# Antibody mutations against a helix-turn-helix domain

The target is a helix-turn-helix domain from Pseudomonadota: MIAGREVISSIEALMQARTLYRDANLTLGRLARRAGIPARQISGAINRTTGKNVSQYVNEFRIAEACQLLQSTDKPVAAIMFEAGFQTKSNFNREFRRVTGLSPVEWRQQKSGAA

The starting antibody Fv, numbered sequentially along each chain: VH: QVQLQQSGPGLVKPSGTLSLTCAVSGASVSDSGLWSWVRQSPGRGLEWIGGINSDGDPYYSPSLKSRVTMSVDQPKNQFSLHLTSVTAADTAVYYCARDFLGFSYWGQGTLVTVSS VL: DIQLTQSPSSLSVSVGDRVTITCRASQAIGNALAWYQQKPGKAPKLLLYAASNLQSGVPSRFSGSGSGTDFTLTISSLQPEDFATYYCQHSFDPIFFGGGTKVEIK

Backbone model:
């Protein structure tokens, strides 16, 4: 039986091509319909491959976009948070630090001046 | 190569049940994808009816949800559509299709006429 | 539900013409839009997915652009085999198709 990496690869392609993570109301059920993959297979593959739950996994795509917007634009952090698919500052700040090790402000300052 | 072959009657009486089957070759219905049905009529164009995944979890169009049932038969490598209480408004060409990053595989289409 | 409005509903054009078809969503759908070509008596054929990605085997004269609510399909130089009806489709919930644009010979 093939490992869950094929399921993960399909979900990654869908996240990148369709920007599903920007939907703040994305549920496992909606993801399963869009992917054409049973919900139990998605949640199992994510957990087995990454050790994360679905919410944490989706948030990593959101944080990756937030990092790009922080680097490439002058938009306020709060605007970037909502554009990436977060609804609350507390969730955004926690997930940002979990994924990058930095606050959003620290990340922008560190990356915008790089040589 | 993935092929979808439709079967089922093309004539259904009013108030009856429309039943169609789609046989899959070159892939398994257990594979990724939403095994789907789309219909087409002059008055409504292309209309998504719904789809079903390999676990049998269905996703139905809200406008048809009360009359639609879909199923997957893994041993036969087939999936099916049942639409109950049909009227003349259900006359259309019915397509099966696989939705996986787009509807890239389609059946040949079946004209279903609802007539006395 | 998120509606898709295609325009124009039909075009009369000549081989070699540049053809532009638009699709407008009633709410933002990111890039979750596909384009299909359909010839009489045949099933639709996927041309583009994710607004601008060309499906394997589709000629490069087809291109797509747009995000959010406004999308276009462009045929840079129409060929005789391109006379067909074109549909847009979004993959939000529930799935919805545009009304179609018939491209026919002048």
């Amino acid at each position: 039986m093939i490992a869950g990496r094929e399921v993960i690869s399909s979900i990654e392609a869908l996240m990148q091509a369709r920007t599903l993570y920007r939907d703040a109301n994305l549920t496992l059920g909606r993801l399963a319909r869009r992917a054409g993959i049973p919900a139990r297979q998605i949640s199992g593959a994510i957990n087995r491959t990454t050790g994360k739950n679905v919410s944490q996994y989706v948030n990593e795509f959101r944080i990756a976009e937030a990092c790009q917007l922080l680097q490439s634009t002058d938009k306020p952090v709060a605007a970037i948070m909502f554009e990436a698919g977060f609804q609350t500052k507390s969730n955004f700040n926690r997930e940002f630090r979990r994924v990058t090790g930095l606050s959003p402000v620290e990340w922008r300052q560190q990356k915008s001046g790089a040589a | 190569q993935v092929q979808l072959q439709q079967s089922g009657p093309g004539l259904v009486k009013p108030s009856g049940t429309l039943s169609l089957t789609c046989a899959v070759s070159g892939a398994s219905v257990s594979d990724s994808g939403l095994w789907s049905w789309v219909r087409q009529s002059p008055g409504r164009g292309l209309e998504w009816i719904g789809g079903i995944n390999s676990d049998g979890d269905p996703y139905y169009s809200p406008s048809l949800k009360s009359r639609v049932t879909m199923s997957v038969d893994q041993p036969k490598n087939q999936f099916s559509l049942h639409l109950t209480s049909v009227t003349a408004a259900d006359t259309a060409v019915y397509y099966c299709a696989r939705d996986f990053l787009g509807f890239s595989y389609w059946g040949q289409g079946t004209l279903v006429t609802v007539s006395s | 539900d998120i509606q898709l409005t295609q325009s124009p509903s039909s075009l009369s054009v000549s081989v070699g013409d540049r053809v532009t078809i638009t699709c407008r969503a009633s709410q933002a759908i990111g890039n979750a839009l596909a384009w299909y070509q359909q010839k009489p008596g045949k099933a639709p054929k996927l041309l583009l997915y994710a607004a601008s990605n060309l499906q394997s085997g589709v000629p490069s004269r087809f291109s797509g652009s747009g995000s959010g609510t406004d999308f276009t399909l462009t045929i840079s130089s129409l060929q005789p085999e391109d006379f067909a009806t074109y549909y847009c489709q979004h993959s939000f919930d529930p799935i919805f198709f545009g009304g179609g644009t018939k491209v026919e010979i002048k």

All structures and binding outcomes here come from computation, and none has been measured.

## Heavy-chain D55->S

Would heavy-chain D55->S change how the starting design binds the target? Yes, binding is predicted to be far weaker.

In CDR-H2, D55 rests against target P38 and forms a salt bridge with target R40. Serine is shorter and uncharged, and the mutant cannot be placed reliably on the target. The charge pair is probably an important anchor. The starting design remains the current lead.

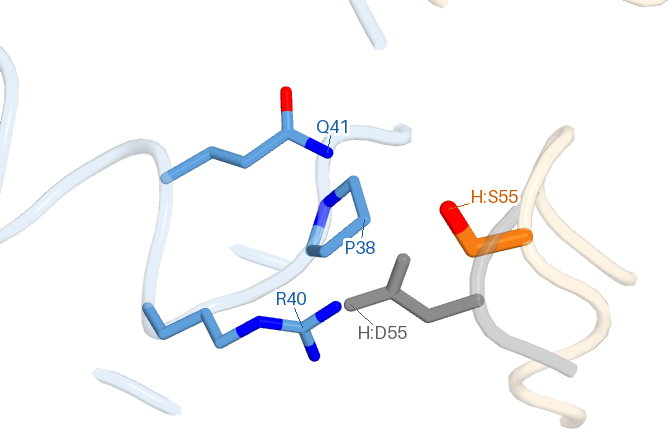
Heavy-chain D55->S beside target P38, R40 and Q41, with the old side chain gray, the new one orange and target residues blue, as in all close-ups. The close-ups each come from a single predicted structure, whose polar contacts are dashed; the discussion ignores those that don't recur across predictions.

## Heavy-chain F100->K

Tighter or looser binding after heavy-chain F100->K? Tighter, according to the prediction.

This CDR-H3 phenylalanine only grazes target A35, and the lysine makes no lasting contact with the target. The ring seems to contribute little in this arrangement, but the contacts do not explain the improvement. The mutant becomes the current lead.

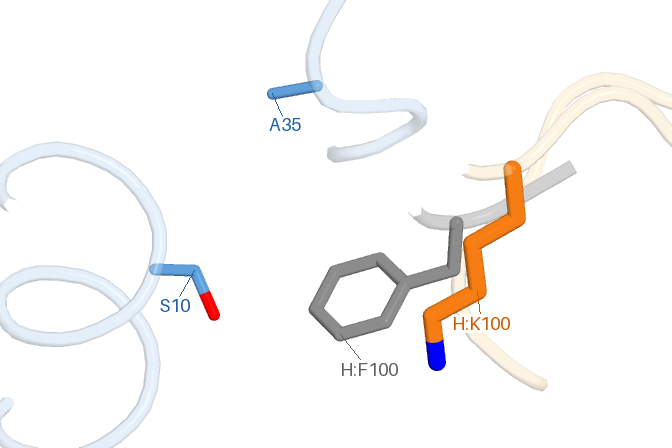
Heavy-chain F100->K with target S10 and A35.

## Heavy-chain S30->P and K100->F, light-chain S91->D

Gain, loss or no change from heavy-chain S30->P and K100->F together with light-chain S91->D? A large predicted gain.

In CDR-L3, the current lead's S91 makes backbone hydrogen bonds to target R33 and R34. Aspartate instead forms a salt bridge with target R18, bringing negative charge to an arginine-rich surface. The restored heavy-chain F100 now lies against target S10, A13, L14 and A35, a largely nonpolar patch that suits an aromatic ring. In CDR-H1, P30 brushes target E6, where serine had no steady contact.

Other contacts shift too. Heavy-chain D31 gains contact with target I2 and a backbone hydrogen bond to target E6, although this brings like charges close. Heavy-chain W48 leaves target R33, while light-chain F92 loses its backbone hydrogen bond to target R33 and its close fit against R34. This comparison cannot divide the credit among the mutations, and all three pass into the current lead.

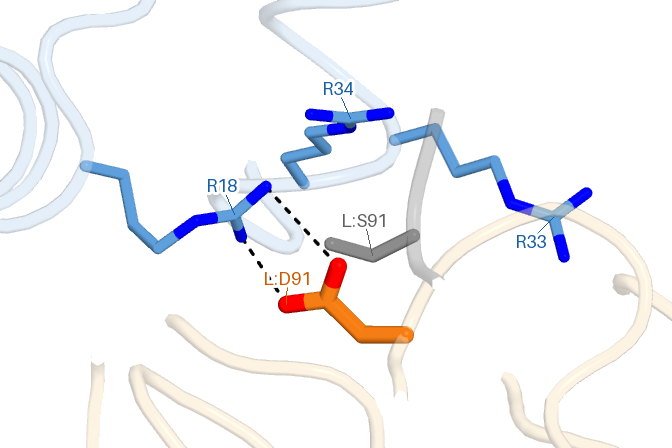
Light-chain S91->D with target R18, R33 and R34.

## Heavy-chain F100->L

Would you expect heavy-chain F100->L to help this binder engage the target? No, it should greatly hinder engagement.

Leucine keeps the hydrophobic character, yet the mutant has no dependable modelled position. Now that F100 covers target S10, A13, L14 and A35, its broad, flat ring seems to matter. Lysine was accepted earlier, but at that stage the ring hardly reached the target. The current lead keeps F100.

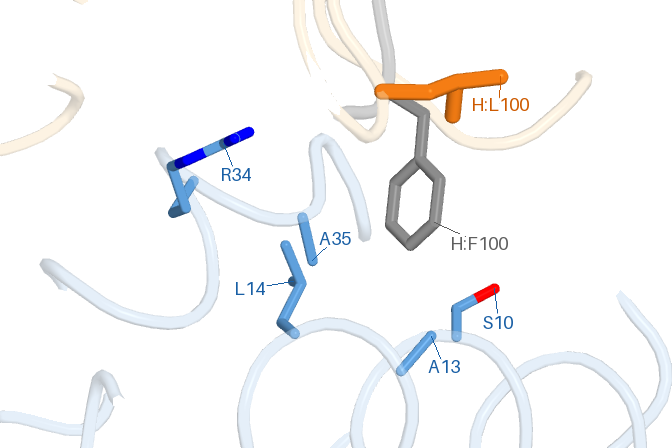
Heavy-chain F100->L with target S10, A13, L14, R34 and A35.

## Light-chain F92->L

Does light-chain F92->L leave binding any different from that of the current lead? Yes, the mutant is predicted to bind more strongly.

This CDR-L3 phenylalanine has only glancing contact with target R18 and R34, and leucine has similarly light contact with target R18 and R33. A smaller side chain may sit more easily among the arginines, though these contacts offer no clear explanation. L92 joins the current lead.

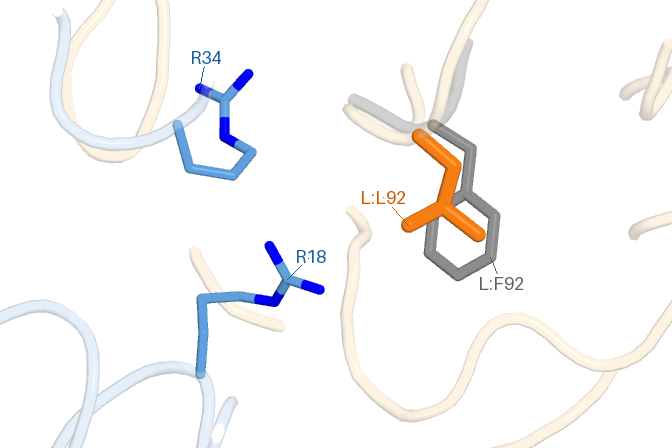
Light-chain F92->L with target R18 and R34.

## Heavy-chain G33->A

Is binding tighter or looser after heavy-chain G33->A? Looser, in the model.

G33 in CDR-H1 hydrogen-bonds backbone to backbone with target A35 and G36. Alanine preserves this pairing, and light-chain D91 gains a backbone hydrogen bond to target R34. However, heavy-chain D31 loses contact with target I2, and both it and heavy-chain S32 lose their backbone hydrogen bonds to target E6. The added methyl group may nudge the closely fitted loop out of place. G33 stays.

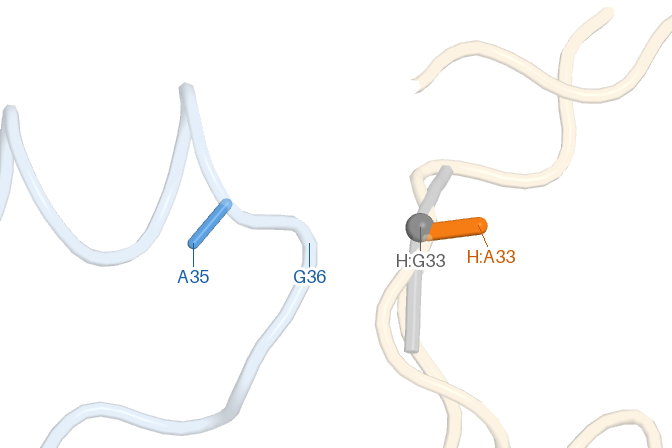
Heavy-chain G33->A with target A35 and G36.

## Heavy-chain D57->I and F100->N, light-chain D91->Q

Do heavy-chain D57->I and F100->N with light-chain D91->Q bring a gain, a loss or no change? A large loss is predicted.

In the current lead, heavy-chain D57 in CDR-H2 just reaches target P38, and heavy-chain F100 covers the nonpolar patch. Light-chain D91 lies against target R34 and forms salt bridges with both it and target R18. The mutant yields no trustworthy complex. Losing the ring or the charge at 91 could account for this, but the effects cannot be separated. None of these mutations is kept.

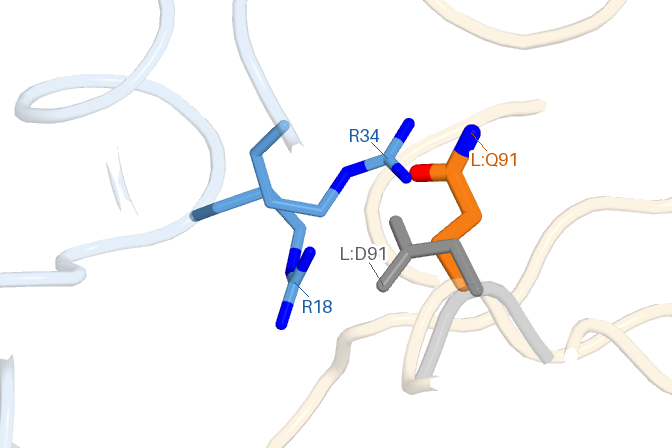
Light-chain D91->Q, laid onto the earlier design's pose, with target R18 and R34.

## Heavy-chain L101->W

Should heavy-chain L101->W help the binder engage the target? No, engagement is expected to suffer badly.

L101 in CDR-H3 nestles against A13, L14 and A17 on a target helix. With tryptophan, the model finds no convincing placement. The much larger side chain probably cannot fit where the loop and helix meet. The current lead retains leucine.

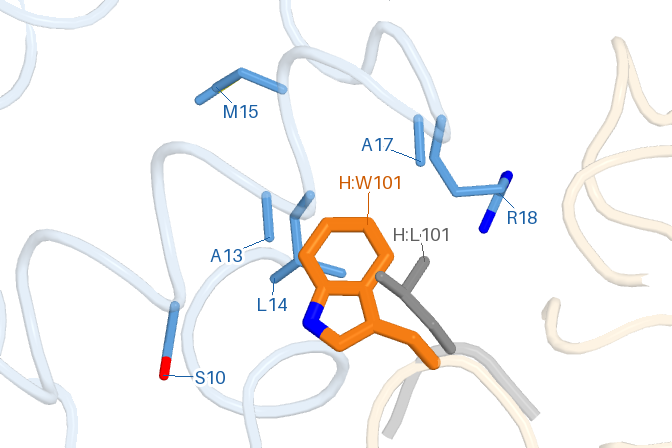
Heavy-chain L101->W, laid onto the earlier design's pose, with target S10, A13, L14, M15, A17 and R18.

## Light-chain D91->S

Would light-chain D91->S make the binder hold the target any differently? Yes, far more weakly, by prediction.

Restoring the original serine removes the carboxylate that pairs with target R18 and R34, and the mutant's position becomes uncertain. Because this mutation comes alone, it shows that the current lead depends on D91, most likely for its charge. The aspartate stays.

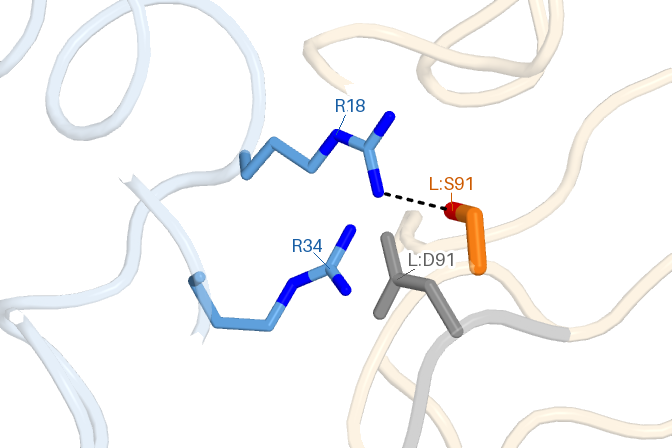
Light-chain D91->S with target R18 and R34.

## Heavy-chain G33->I, light-chain D91->Q and L92->A

Tighter or looser after heavy-chain G33->I with light-chain D91->Q and L92->A? Computed binding is much looser.

No reliable complex emerges. Isoleucine adds bulk where heavy-chain G33 meets the backbone of target A35 and G36, and glutamine cannot reproduce the salt bridges of light-chain D91. Alanine shortens light-chain L92, which only skims target R18 and R33. The first two are plausible causes, given the single mutants at those positions, but neither is isolated here. The current lead is unchanged.

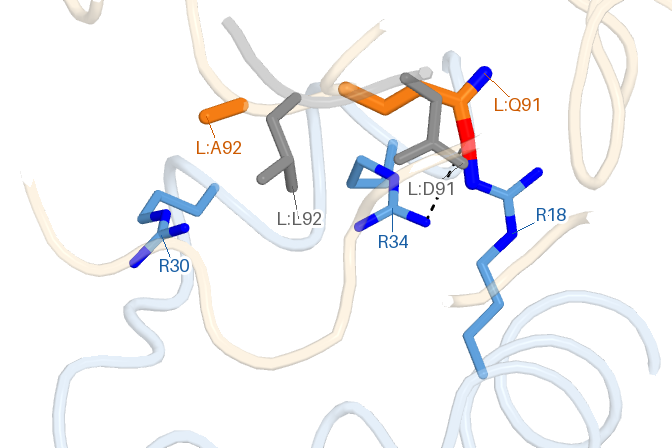
Light-chain D91->Q and L92->A with target R18, R30 and R34.

## Heavy-chain D31->K, F100->T and L101->S

Gain, loss or no change from heavy-chain D31->K, F100->T and L101->S? The model indicates a large loss.

Lysine might be expected to suit target E6 better than the like-charged D31 does. However, threonine and serine replace the hydrophobic pair covering the target around A13 and L14 with small polar groups. The mutant has no credible placement, perhaps because that cover is gone, and the effect of lysine alone remains unknown. All three are dropped.

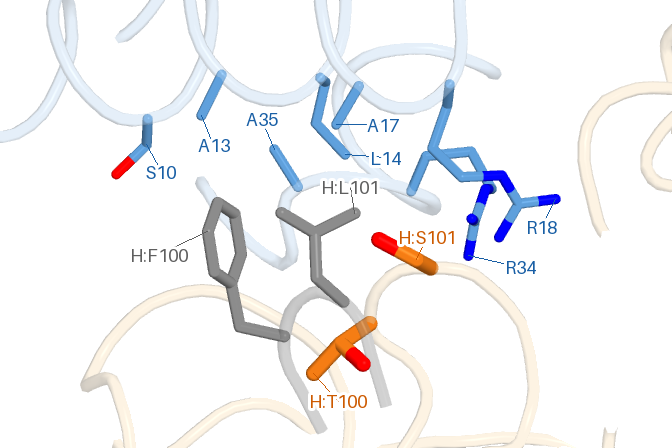
Heavy-chain F100->T and L101->S with target S10, A13, L14, A17, R18, R34 and A35.

## Heavy-chain D31->F

Would you expect heavy-chain D31->F to improve engagement? No, predicted engagement seems essentially unaffected.

D31 touches target I2 and makes a backbone hydrogen bond to target E6, whose negative charge lies near its own. Phenylalanine keeps the hydrogen bond, removes the like-charge pairing, and exchanges I2 for target I37, P38 and Q41. These changes may offset one another, or the backbone may matter more here than the side chain. The current lead keeps D31.

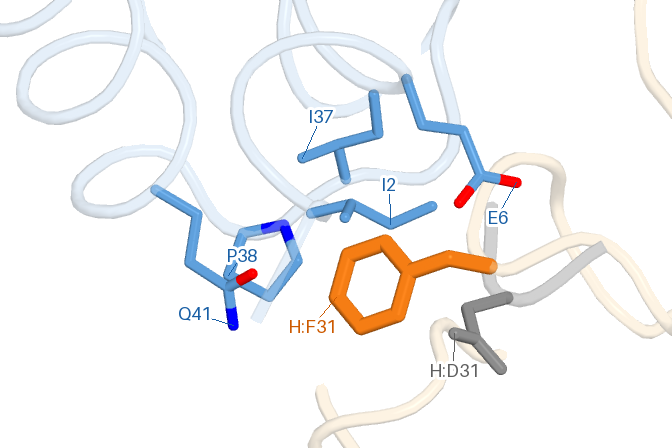
Heavy-chain D31->F with target I2, E6, I37, P38 and Q41.

## Heavy-chain S32->L

Would heavy-chain S32->L bind any differently from the current lead? Yes, weaker binding is expected.

S32 in CDR-H1 hydrogen-bonds to target E6 through both backbone and side chain, and it touches target I37. Leucine keeps only the I37 contact, while neighboring heavy-chain D31 also lets go of target I2 and E6. The small hydroxyl-bearing side chain appears to secure this part of the loop. Serine is retained.

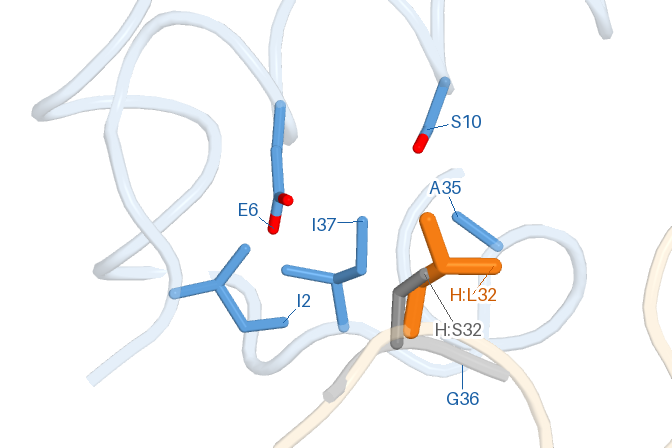
Heavy-chain S32->L with target I2, E6, S10, A35, G36 and I37.

## Heavy-chain L101->I

Does heavy-chain L101->I tighten or loosen binding? It is predicted to loosen it.

Like leucine, isoleucine contacts target A13, L14 and A17. Elsewhere, heavy-chain S32 loses its hydrogen bonds to target E6, and light-chain A50 comes away from target R18. Branching closer to the backbone may alter how the antibody sits, suggesting that shape matters here as well as size. L101 remains.

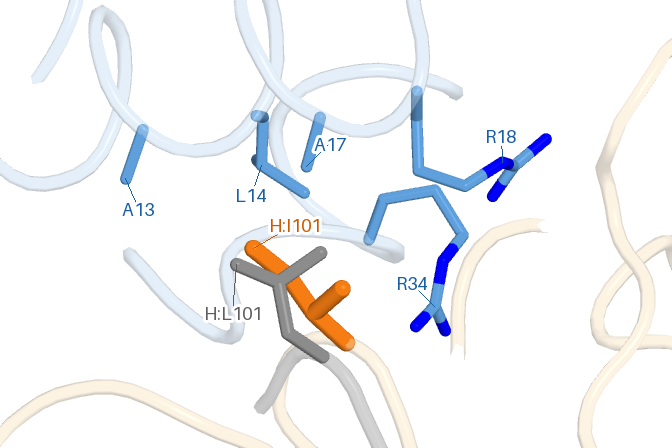
Heavy-chain L101->I with target A13, L14, A17, R18 and R34.

## Heavy-chain D31->V, F100->I and L101->Y

Is there a gain, a loss or no change from heavy-chain D31->V, F100->I and L101->Y? A large loss, as computed.

Valine replaces the aspartate beside target I2 and E6, isoleucine removes the ring next to target S10 and A35, and tyrosine adds bulk near target A13, L14 and A17. The model cannot settle on a complex. This agrees with the single mutants F100->L and L101->W, although no one mutation can be blamed. The current lead stands.

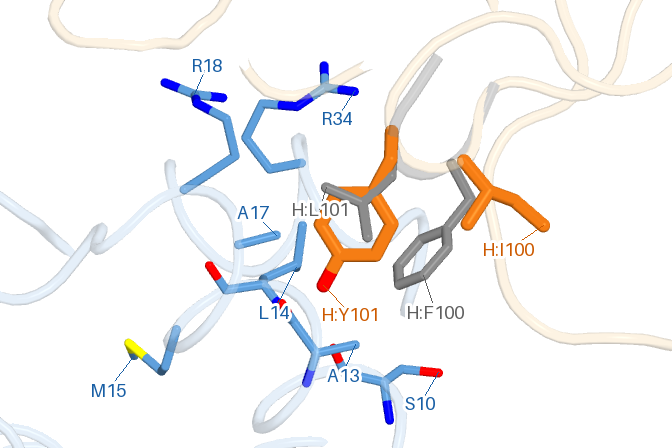
Heavy-chain L101->Y and F100->I, laid onto the earlier design's pose, with target S10, A13, L14, M15, A17, R18 and R34.

## The resulting design

The best design overall carries heavy-chain S30->P and light-chain S91->D and F92->L, with heavy-chain F100 restored. It is predicted to bind far better than the starting design, and its interface is modelled with confidence.

Its sequence is: VH: QVQLQQSGPGLVKPSGTLSLTCAVSGASVPDSGLWSWVRQSPGRGLEWIGGINSDGDPYYSPSLKSRVTMSVDQPKNQFSLHLTSVTAADTAVYYCARDFLGFSYWGQGTLVTVSS VL: DIQLTQSPSSLSVSVGDRVTITCRASQAIGNALAWYQQKPGKAPKLLLYAASNLQSGVPSRFSGSGSGTDFTLTISSLQPEDFATYYCQHDLDPIFFGGGTKVEIK

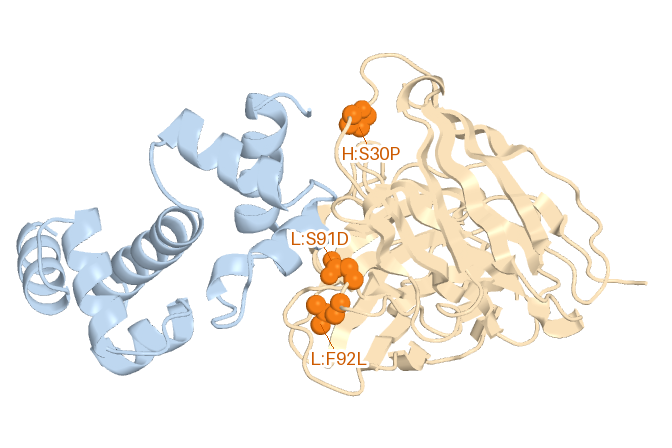
The whole final complex, with the target pale blue, the binder pale orange and side chains that differ from the start shown as orange spheres.

## What this target wants from a binder

The predictions favor acidic side chains facing the target's arginines: light-chain D91 for R18 and R34, and heavy-chain D55 for R40. Light-chain D93 and heavy-chain D99 also pair with target R33 and R34 respectively, though neither was mutated.

Against the target helix around A13 and L14, they favor phenylalanine at heavy-chain 100 and leucine at heavy-chain 101. In CDR-H1, they favor glycine at 33 against the backbone of target A35 and G36, and serine at 32 for hydrogen bonding to target E6. There is more freedom at heavy-chain 31, which accepts phenylalanine, and light-chain 92, where leucine is preferred to phenylalanine.

The modelled results argue against neutralizing heavy-chain D55 or light-chain D91, enlarging heavy-chain S32 or G33, and treating hydrophobic residues as interchangeable at heavy-chain 100 and 101.